Engineer: The target is a Corynebacterium ImmA/IrrE family metallo-endopeptidase: MTKSLHDLATLHHIHITWHTGGPKGAWLPSTRQISLRADMSDTQTLCTLAHELGHALQRHHACSDGKQERQADKWAANTLITIDEYAQAELLHDGHPGAIADELGVTRHLVEAWQSIYENQLTLRKAA

The starting nanobody, numbered sequentially, is: EVQLVESGGGLVQAGGSLRLSCVASGITSFDYHGAWYRQPPGNERDWVATIRGDRPIYADSVKGRFTVSRDNAKNTLYLQMNSLEPEDTATYYCWDQIFKIWGQGTLVTVSS

Here is the predicted structure of the unmutated complex.
Amino acid sequence: MTKSLHDLATLHHIHITWHTGGPKGAWLPSTRQISLRADMSDTQTLCTLAHELGHALQRHHACSDGKQERQADKWAANTLITIDEYAQAELLHDGHPGAIADELGVTRHLVEAWQSIYENQLTLRKAA
Amino acid sequence: EVQLVESGGGLVQAGGSLRLSCVASGITSFDYHGAWYRQPPGNERDWVATIRGDRPIYADSVKGRFTVSRDNAKNTLYLQMNSLEPEDTATYYCWDQIFKIWGQGTLVTVSS
């Protein structure tokens, strides 16, 4: 399931490791490592890895702030969810993020991040 | 180097069929997400079909006529196009969302 994301990490010289307990994931810039918690579902692992890659590829600090967290979420959402897939799932489930998340095989948190991005992008297009 | 290469395009009469292939090299591709787009002559690139895991979705204009699939062992994305119409004439591109790369494209011409 996550082989493509592992290859992306390798392309950027990022090493993926596993840990027990604590946070779901961590980006460790001093050693260029992403650490993932071992007890997660496949969906949680996928979304966590994408989120940490968002930190890594945007060169975020080890102790990220709220802006960096939103940027990592934005990267993960834009990488794991396409507008065409989302549009179909939204119509089917009437915009309900939990049902859309189940349909798309991602976390509810990530669908909510996508929804925020889409609303902002629509606002920017109207202002142009 | 990382690249996607489409093949299988050509000239076909309306009502005919073609099967497009997109082979990825330098990476594992399409294990999560693969998509086909097309660009008709003089027009913008339009989404055609996506496969996510084992879940295909299609643009309304091709639903029921086109089938997207993949073979992870061959690192290949496929598009089976049946009941082709002249309006399907376009250059077809594959897309990898993870690496955000396009293929070079393969031309499909459907004559009436």

Analyst: All structures and binding effects here are predicted, not measured.

Engineer: The first trial combines binder mutations D31S and R52Y. D31 in CDR1 hydrogen-bonds to target K3 and S4. R52 in CDR2 salt-bridges target E85 and hydrogen-bonds to the L80 and L104 backbones. What happens?

Analyst: The pair comes out far behind the start in the prediction, with no reliable binding pose. Tyrosine cannot form that salt bridge, though either mutation could be responsible.

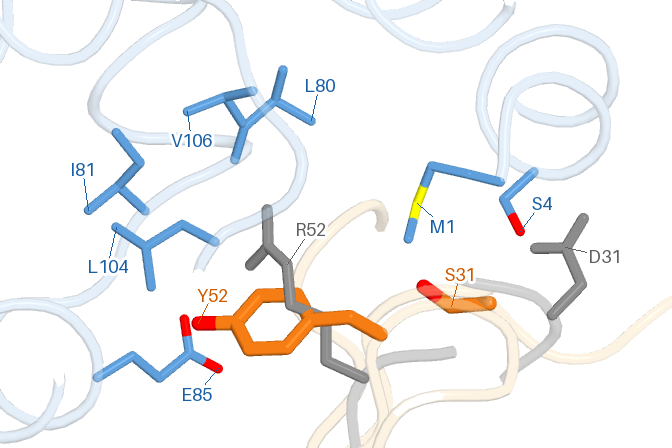
R52Y and D31S near target S4, L80 and E85, with old side chains gray, new ones orange and target residues blue. Dashes in these pictures mark polar contacts in a single prediction; the discussion ignores those that don't recur across predictions.

Engineer: What about S29N, I57E and K100L? S29 grazes target S4, I57 in CDR2 rests against target D84, E85 and Q88, and K100 in CDR3 hydrogen-bonds to target T79.

Analyst: This variant is predicted to bind far worse and finds no convincing pose. Glutamate beside two target acids may be repelled.

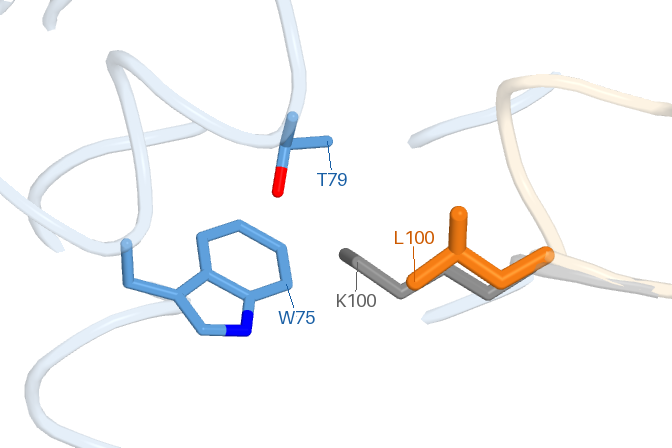
K100L overlaid on the earlier pose, near target W75 and T79.

Engineer: And D31L, H33R and Q97K? Besides D31's hydrogen bonds, these affect H33, which touches target T82, and Q97, which bonds to the target's N78 backbone.

Analyst: They are predicted to be strongly deleterious, leaving the placement uncertain. Leucine cannot supply D31's side-chain bonds, and the long cationic replacements may fit poorly.

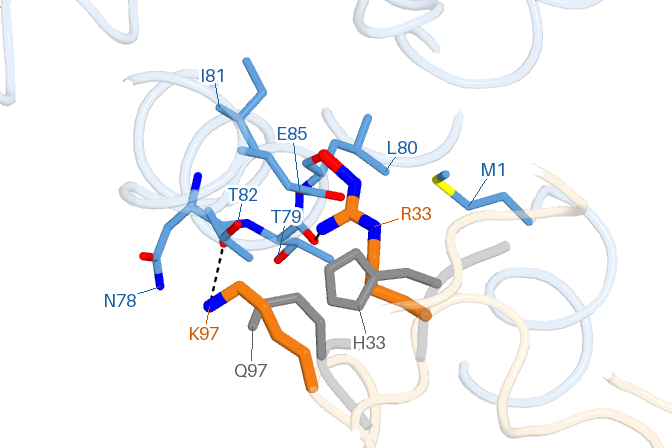
H33R and Q97K near target N78, T82 and E85.

Engineer: Suppose R52Y is paired with D31I, changing the same links to target E85, K3 and S4?

Analyst: That is also predicted to bind far worse, without a dependable pose, probably because two polar anchors go at once. The starting design stays.

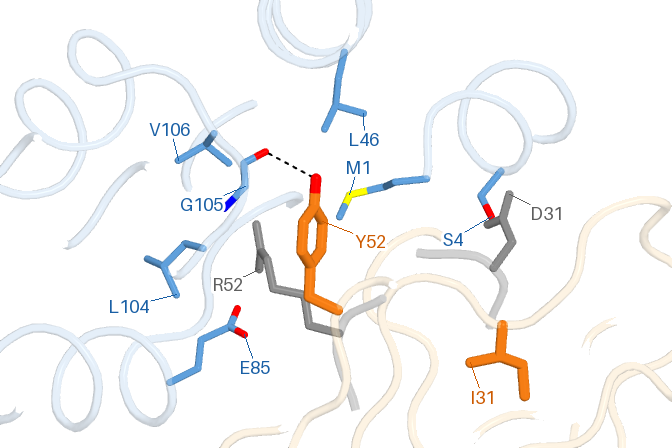
R52Y and D31I near target S4, E85 and L104.

Engineer: T50 in CDR2 lies against target E85. How does T50S fare?

Analyst: It comes out far ahead in the prediction and becomes the best design so far. S50 keeps the contact and adds a hydrogen bond to E85, as does binder H33. Dropping the methyl group probably lets the hydroxyl approach the carboxylate.

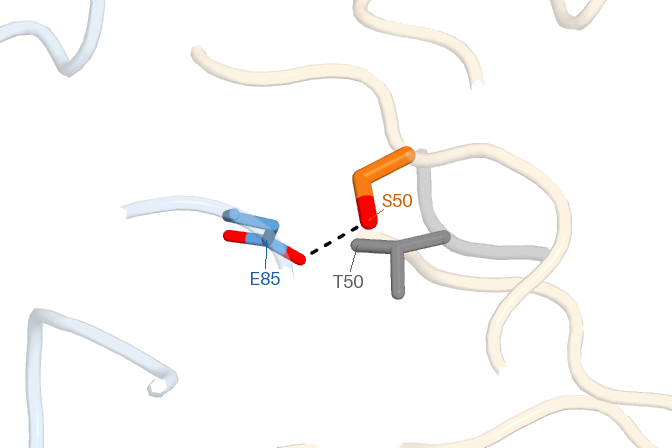
T50S beside target E85.

Engineer: I57 now sits against target Q88 and A89. What does I57T do?

Analyst: It is predicted to be deleterious relative to the T50S design. Threonine only brushes target E85 and Q88, suggesting it is too small or polar to cover this helix surface.

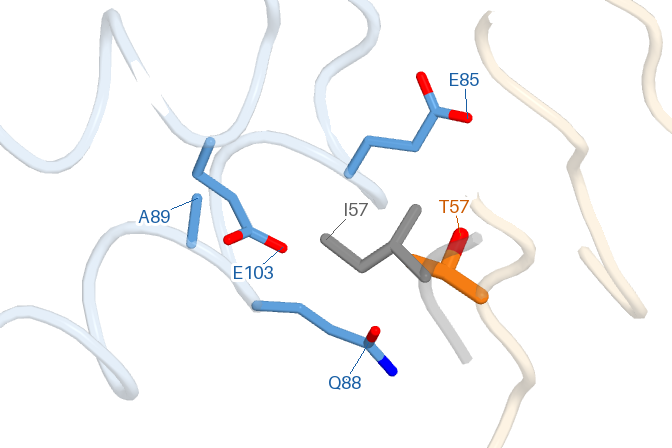
I57T near target E85, Q88 and A89.

Engineer: And I57L, at that same contact with target Q88 and A89?

Analyst: It is predicted to be neutral, so isoleucine stays. Leucine nestles against target E85 and Q88. Hydrophobic bulk seems to matter more than the exact branching.

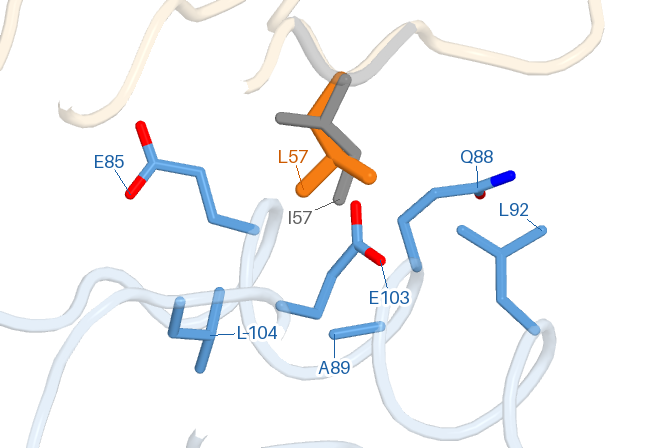
I57L near target E85, Q88 and A89.

Engineer: Next are D31N and Y32S in CDR1. D31 hydrogen-bonds along target T2 to S4. Y32 contacts target M1, L46 and L80 and bonds to the L104 backbone.

Analyst: The pair is predicted to bind worse. N31 loses those hydrogen bonds, while S32 contacts only target M1. Aspartate's charge may suit this helix start, where backbone NH groups are exposed.

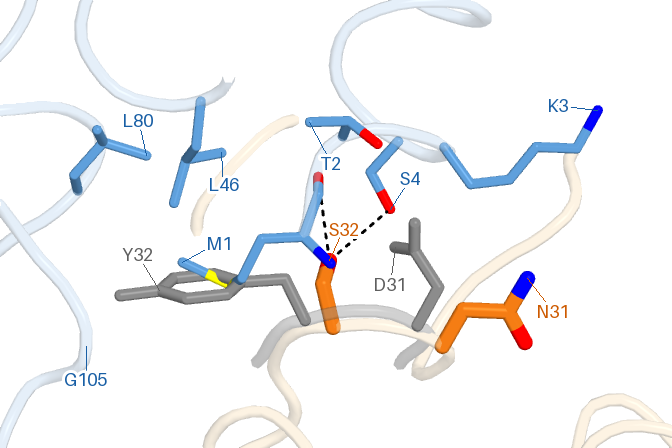
Y32S and D31N near target M1, K3, S4 and L46.

Engineer: What of Y32F, S50T and F99L? Y32 bonds to the target's L104 backbone, S50 to target E85, and F99 in CDR3 covers target S4, D7, L8 and L11.

Analyst: They come out far behind in the prediction. F32 has no stable target contact, T50 lacks the hydrogen bond, and L99 just skims target L11. Reversing T50S plausibly explains part of the drop.

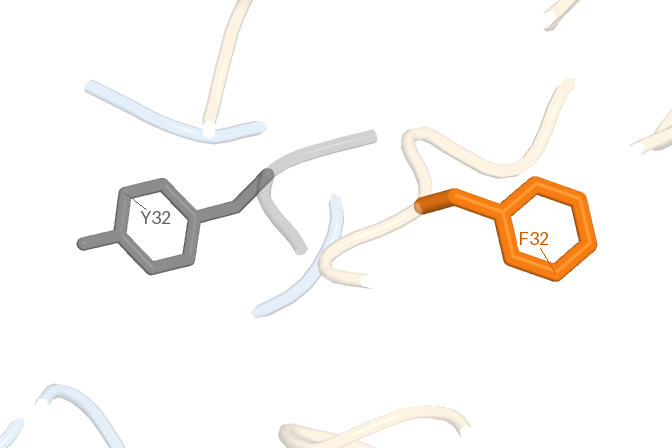
Y32F with the old binder overlaid on the new pose and no target residue close enough to draw.

Engineer: How about I27V with Q97N? I27 in CDR1 hardly reaches target D7. Q97 bonds to the target's N78 backbone and touches T82.

Analyst: Together they are predicted to be beneficial, giving the best design so far. V27 settles against D7, and N97 bonds to the backbones of both target N78 and T79. The shorter amide may align better, but neither mutation appears alone.

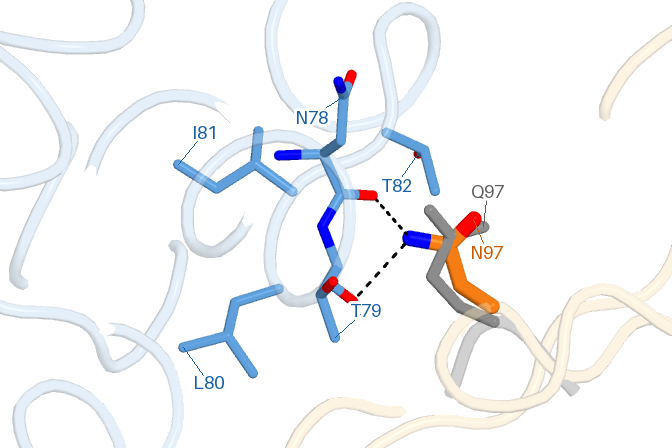
Q97N near target N78, T79 and T82.

Engineer: Now consider Y32V, H33T and Y58S. Y32 contacts target L46, L80 and L104, H33 hydrogen-bonds to target E85, and Y58 in CDR2 grazes target Q88.

Analyst: The trio comes out ahead in the prediction, and all three carry forward. V32 retains only the L46 contact, T33 keeps the E85 bond, and the S58 backbone bonds to Q88. Smaller side chains may ease the fit, although the contacts don't clearly explain the gain.

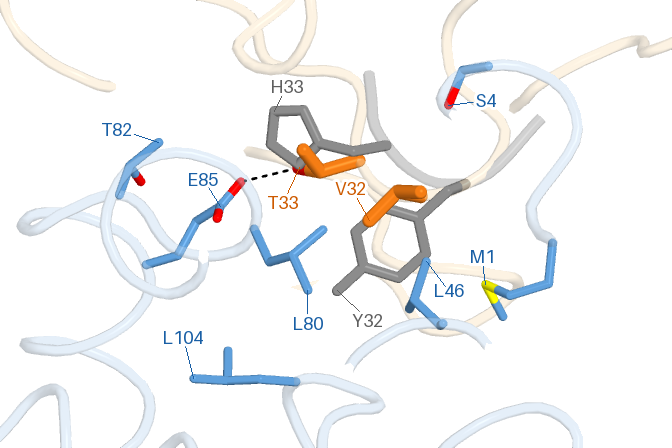
Y32V and H33T near target L46, L80 and E85.

Engineer: What follows from S50G, R52I and K100N? S50 and R52 both engage target E85, and K100 now bonds to the target's N78 backbone.

Analyst: The variant is predicted to bind far worse, with no trustworthy pose. Neither glycine nor isoleucine offers a polar side chain, which likely leaves E85 short of partners.

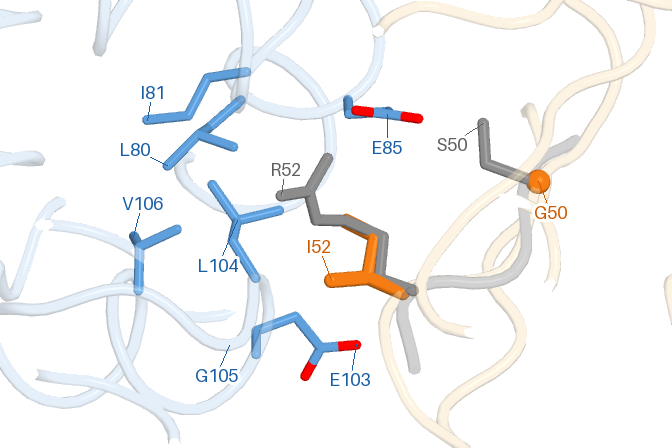
R52I and S50G overlaid on the earlier pose, near target L80, E85 and L104.

Engineer: And R52L, R55A and F99L? R52 links target E85, L80 and L104, R55 bonds to the target's D102 backbone, and F99 covers target S4, L8 and L11.

Analyst: They are predicted to be strongly deleterious. L52 touches L80 and L104 without arginine's polar bonds, while A55 and L99 make only glancing contact. Nonpolar contact seems a poor substitute, though the three effects can't be separated.

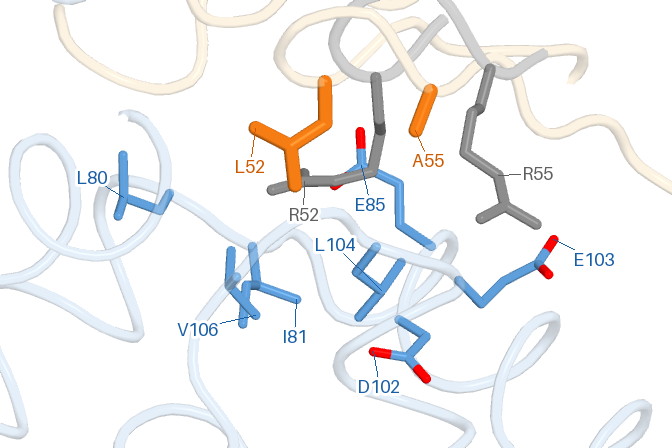
R52L and R55A near target L80, E85, D102 and L104.

Engineer: Take P56K and N97L. P56 in CDR2 brushes target E103, and N97 bonds to the target's N78 and T79 backbones.

Analyst: These come out far behind in the prediction. K56 still only brushes E103, and L97 lies against target T79, L80 and T82 without hydrogen bonds. Those backbone groups probably need a polar partner, and losing proline may also loosen CDR2.

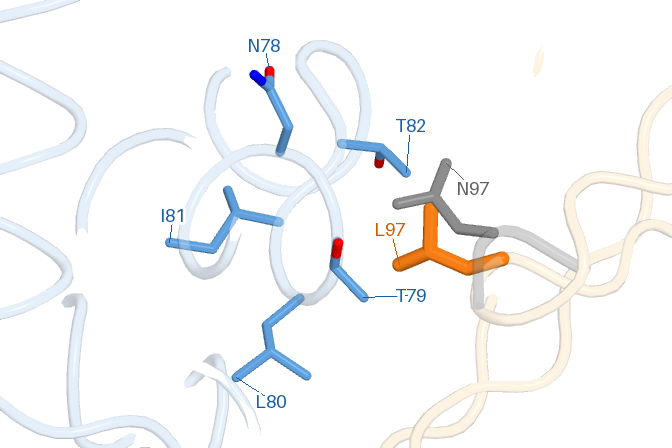
N97L near target N78, T79, L80 and T82.

Engineer: What about V27I with S50T? V27 rests on target D7, and S50 hydrogen-bonds to target E85.

Analyst: This double reversal is predicted to bind worse. I27 makes only light contact, and T50 again lacks the E85 bond, consistent with a preference for serine.

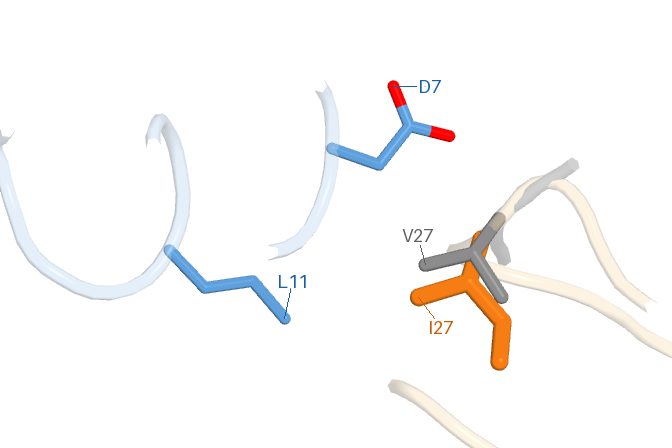
V27I near target D7 and L11.

Engineer: And R52N with I98Q? R52 holds target E85, L80 and L104, while I98 in CDR3 tucks against target S4, L5 and T79.

Analyst: The pair is predicted to be strongly deleterious, and no credible pose emerges. Asparagine lacks arginine's reach and charge, and glutamine likely suits the partly nonpolar patch poorly.

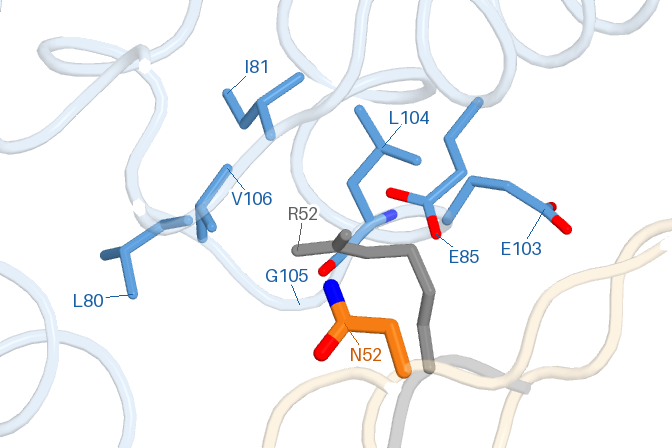
R52N overlaid on the earlier pose, near target L80, E85 and L104.

Engineer: Which design is best overall?

Analyst: The one carrying I27V, Y32V, H33T, T50S, Y58S and Q97N. It is predicted to bind far better than the start, with a confidently modelled interface: EVQLVESGGGLVQAGGSLRLSCVASGVTSFDVTGAWYRQPPGNERDWVASIRGDRPISADSVKGRFTVSRDNAKNTLYLQMNSLEPEDTATYYCWDNIFKIWGQGTLVTVSS

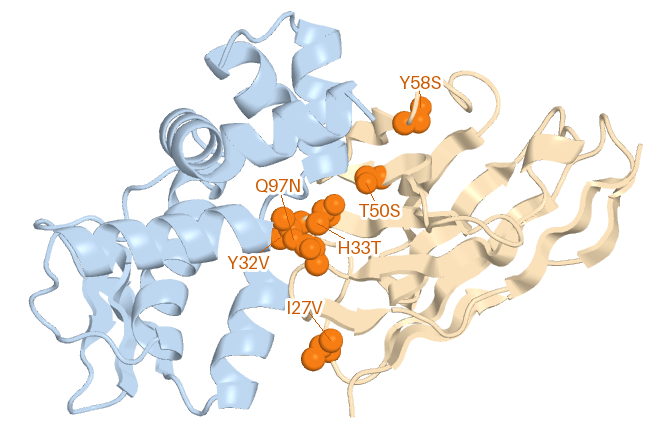
The final complex, with the target pale blue, the binder pale orange and changed side chains as orange spheres.

Engineer: What does this target want from a binder?

Analyst: The predictions favor polar partners around target E85: serine at binder position 50, threonine or histidine at 33, and arginine at 52, which also reaches the target's L80 and L104 backbones. They favor aspartate at 31 for the start of the target's first helix, and an amide at 97 for its N78 and T79 backbones. Hydrophobic side chains suit the rest: isoleucine or leucine at 57 against target Q88, and I98 and F99 along that first helix.

Avoid threonine at 50 or 57, and be wary of replacing D31, R52 or N97. Every variant that does so falls behind in the prediction, although each carries other mutations too.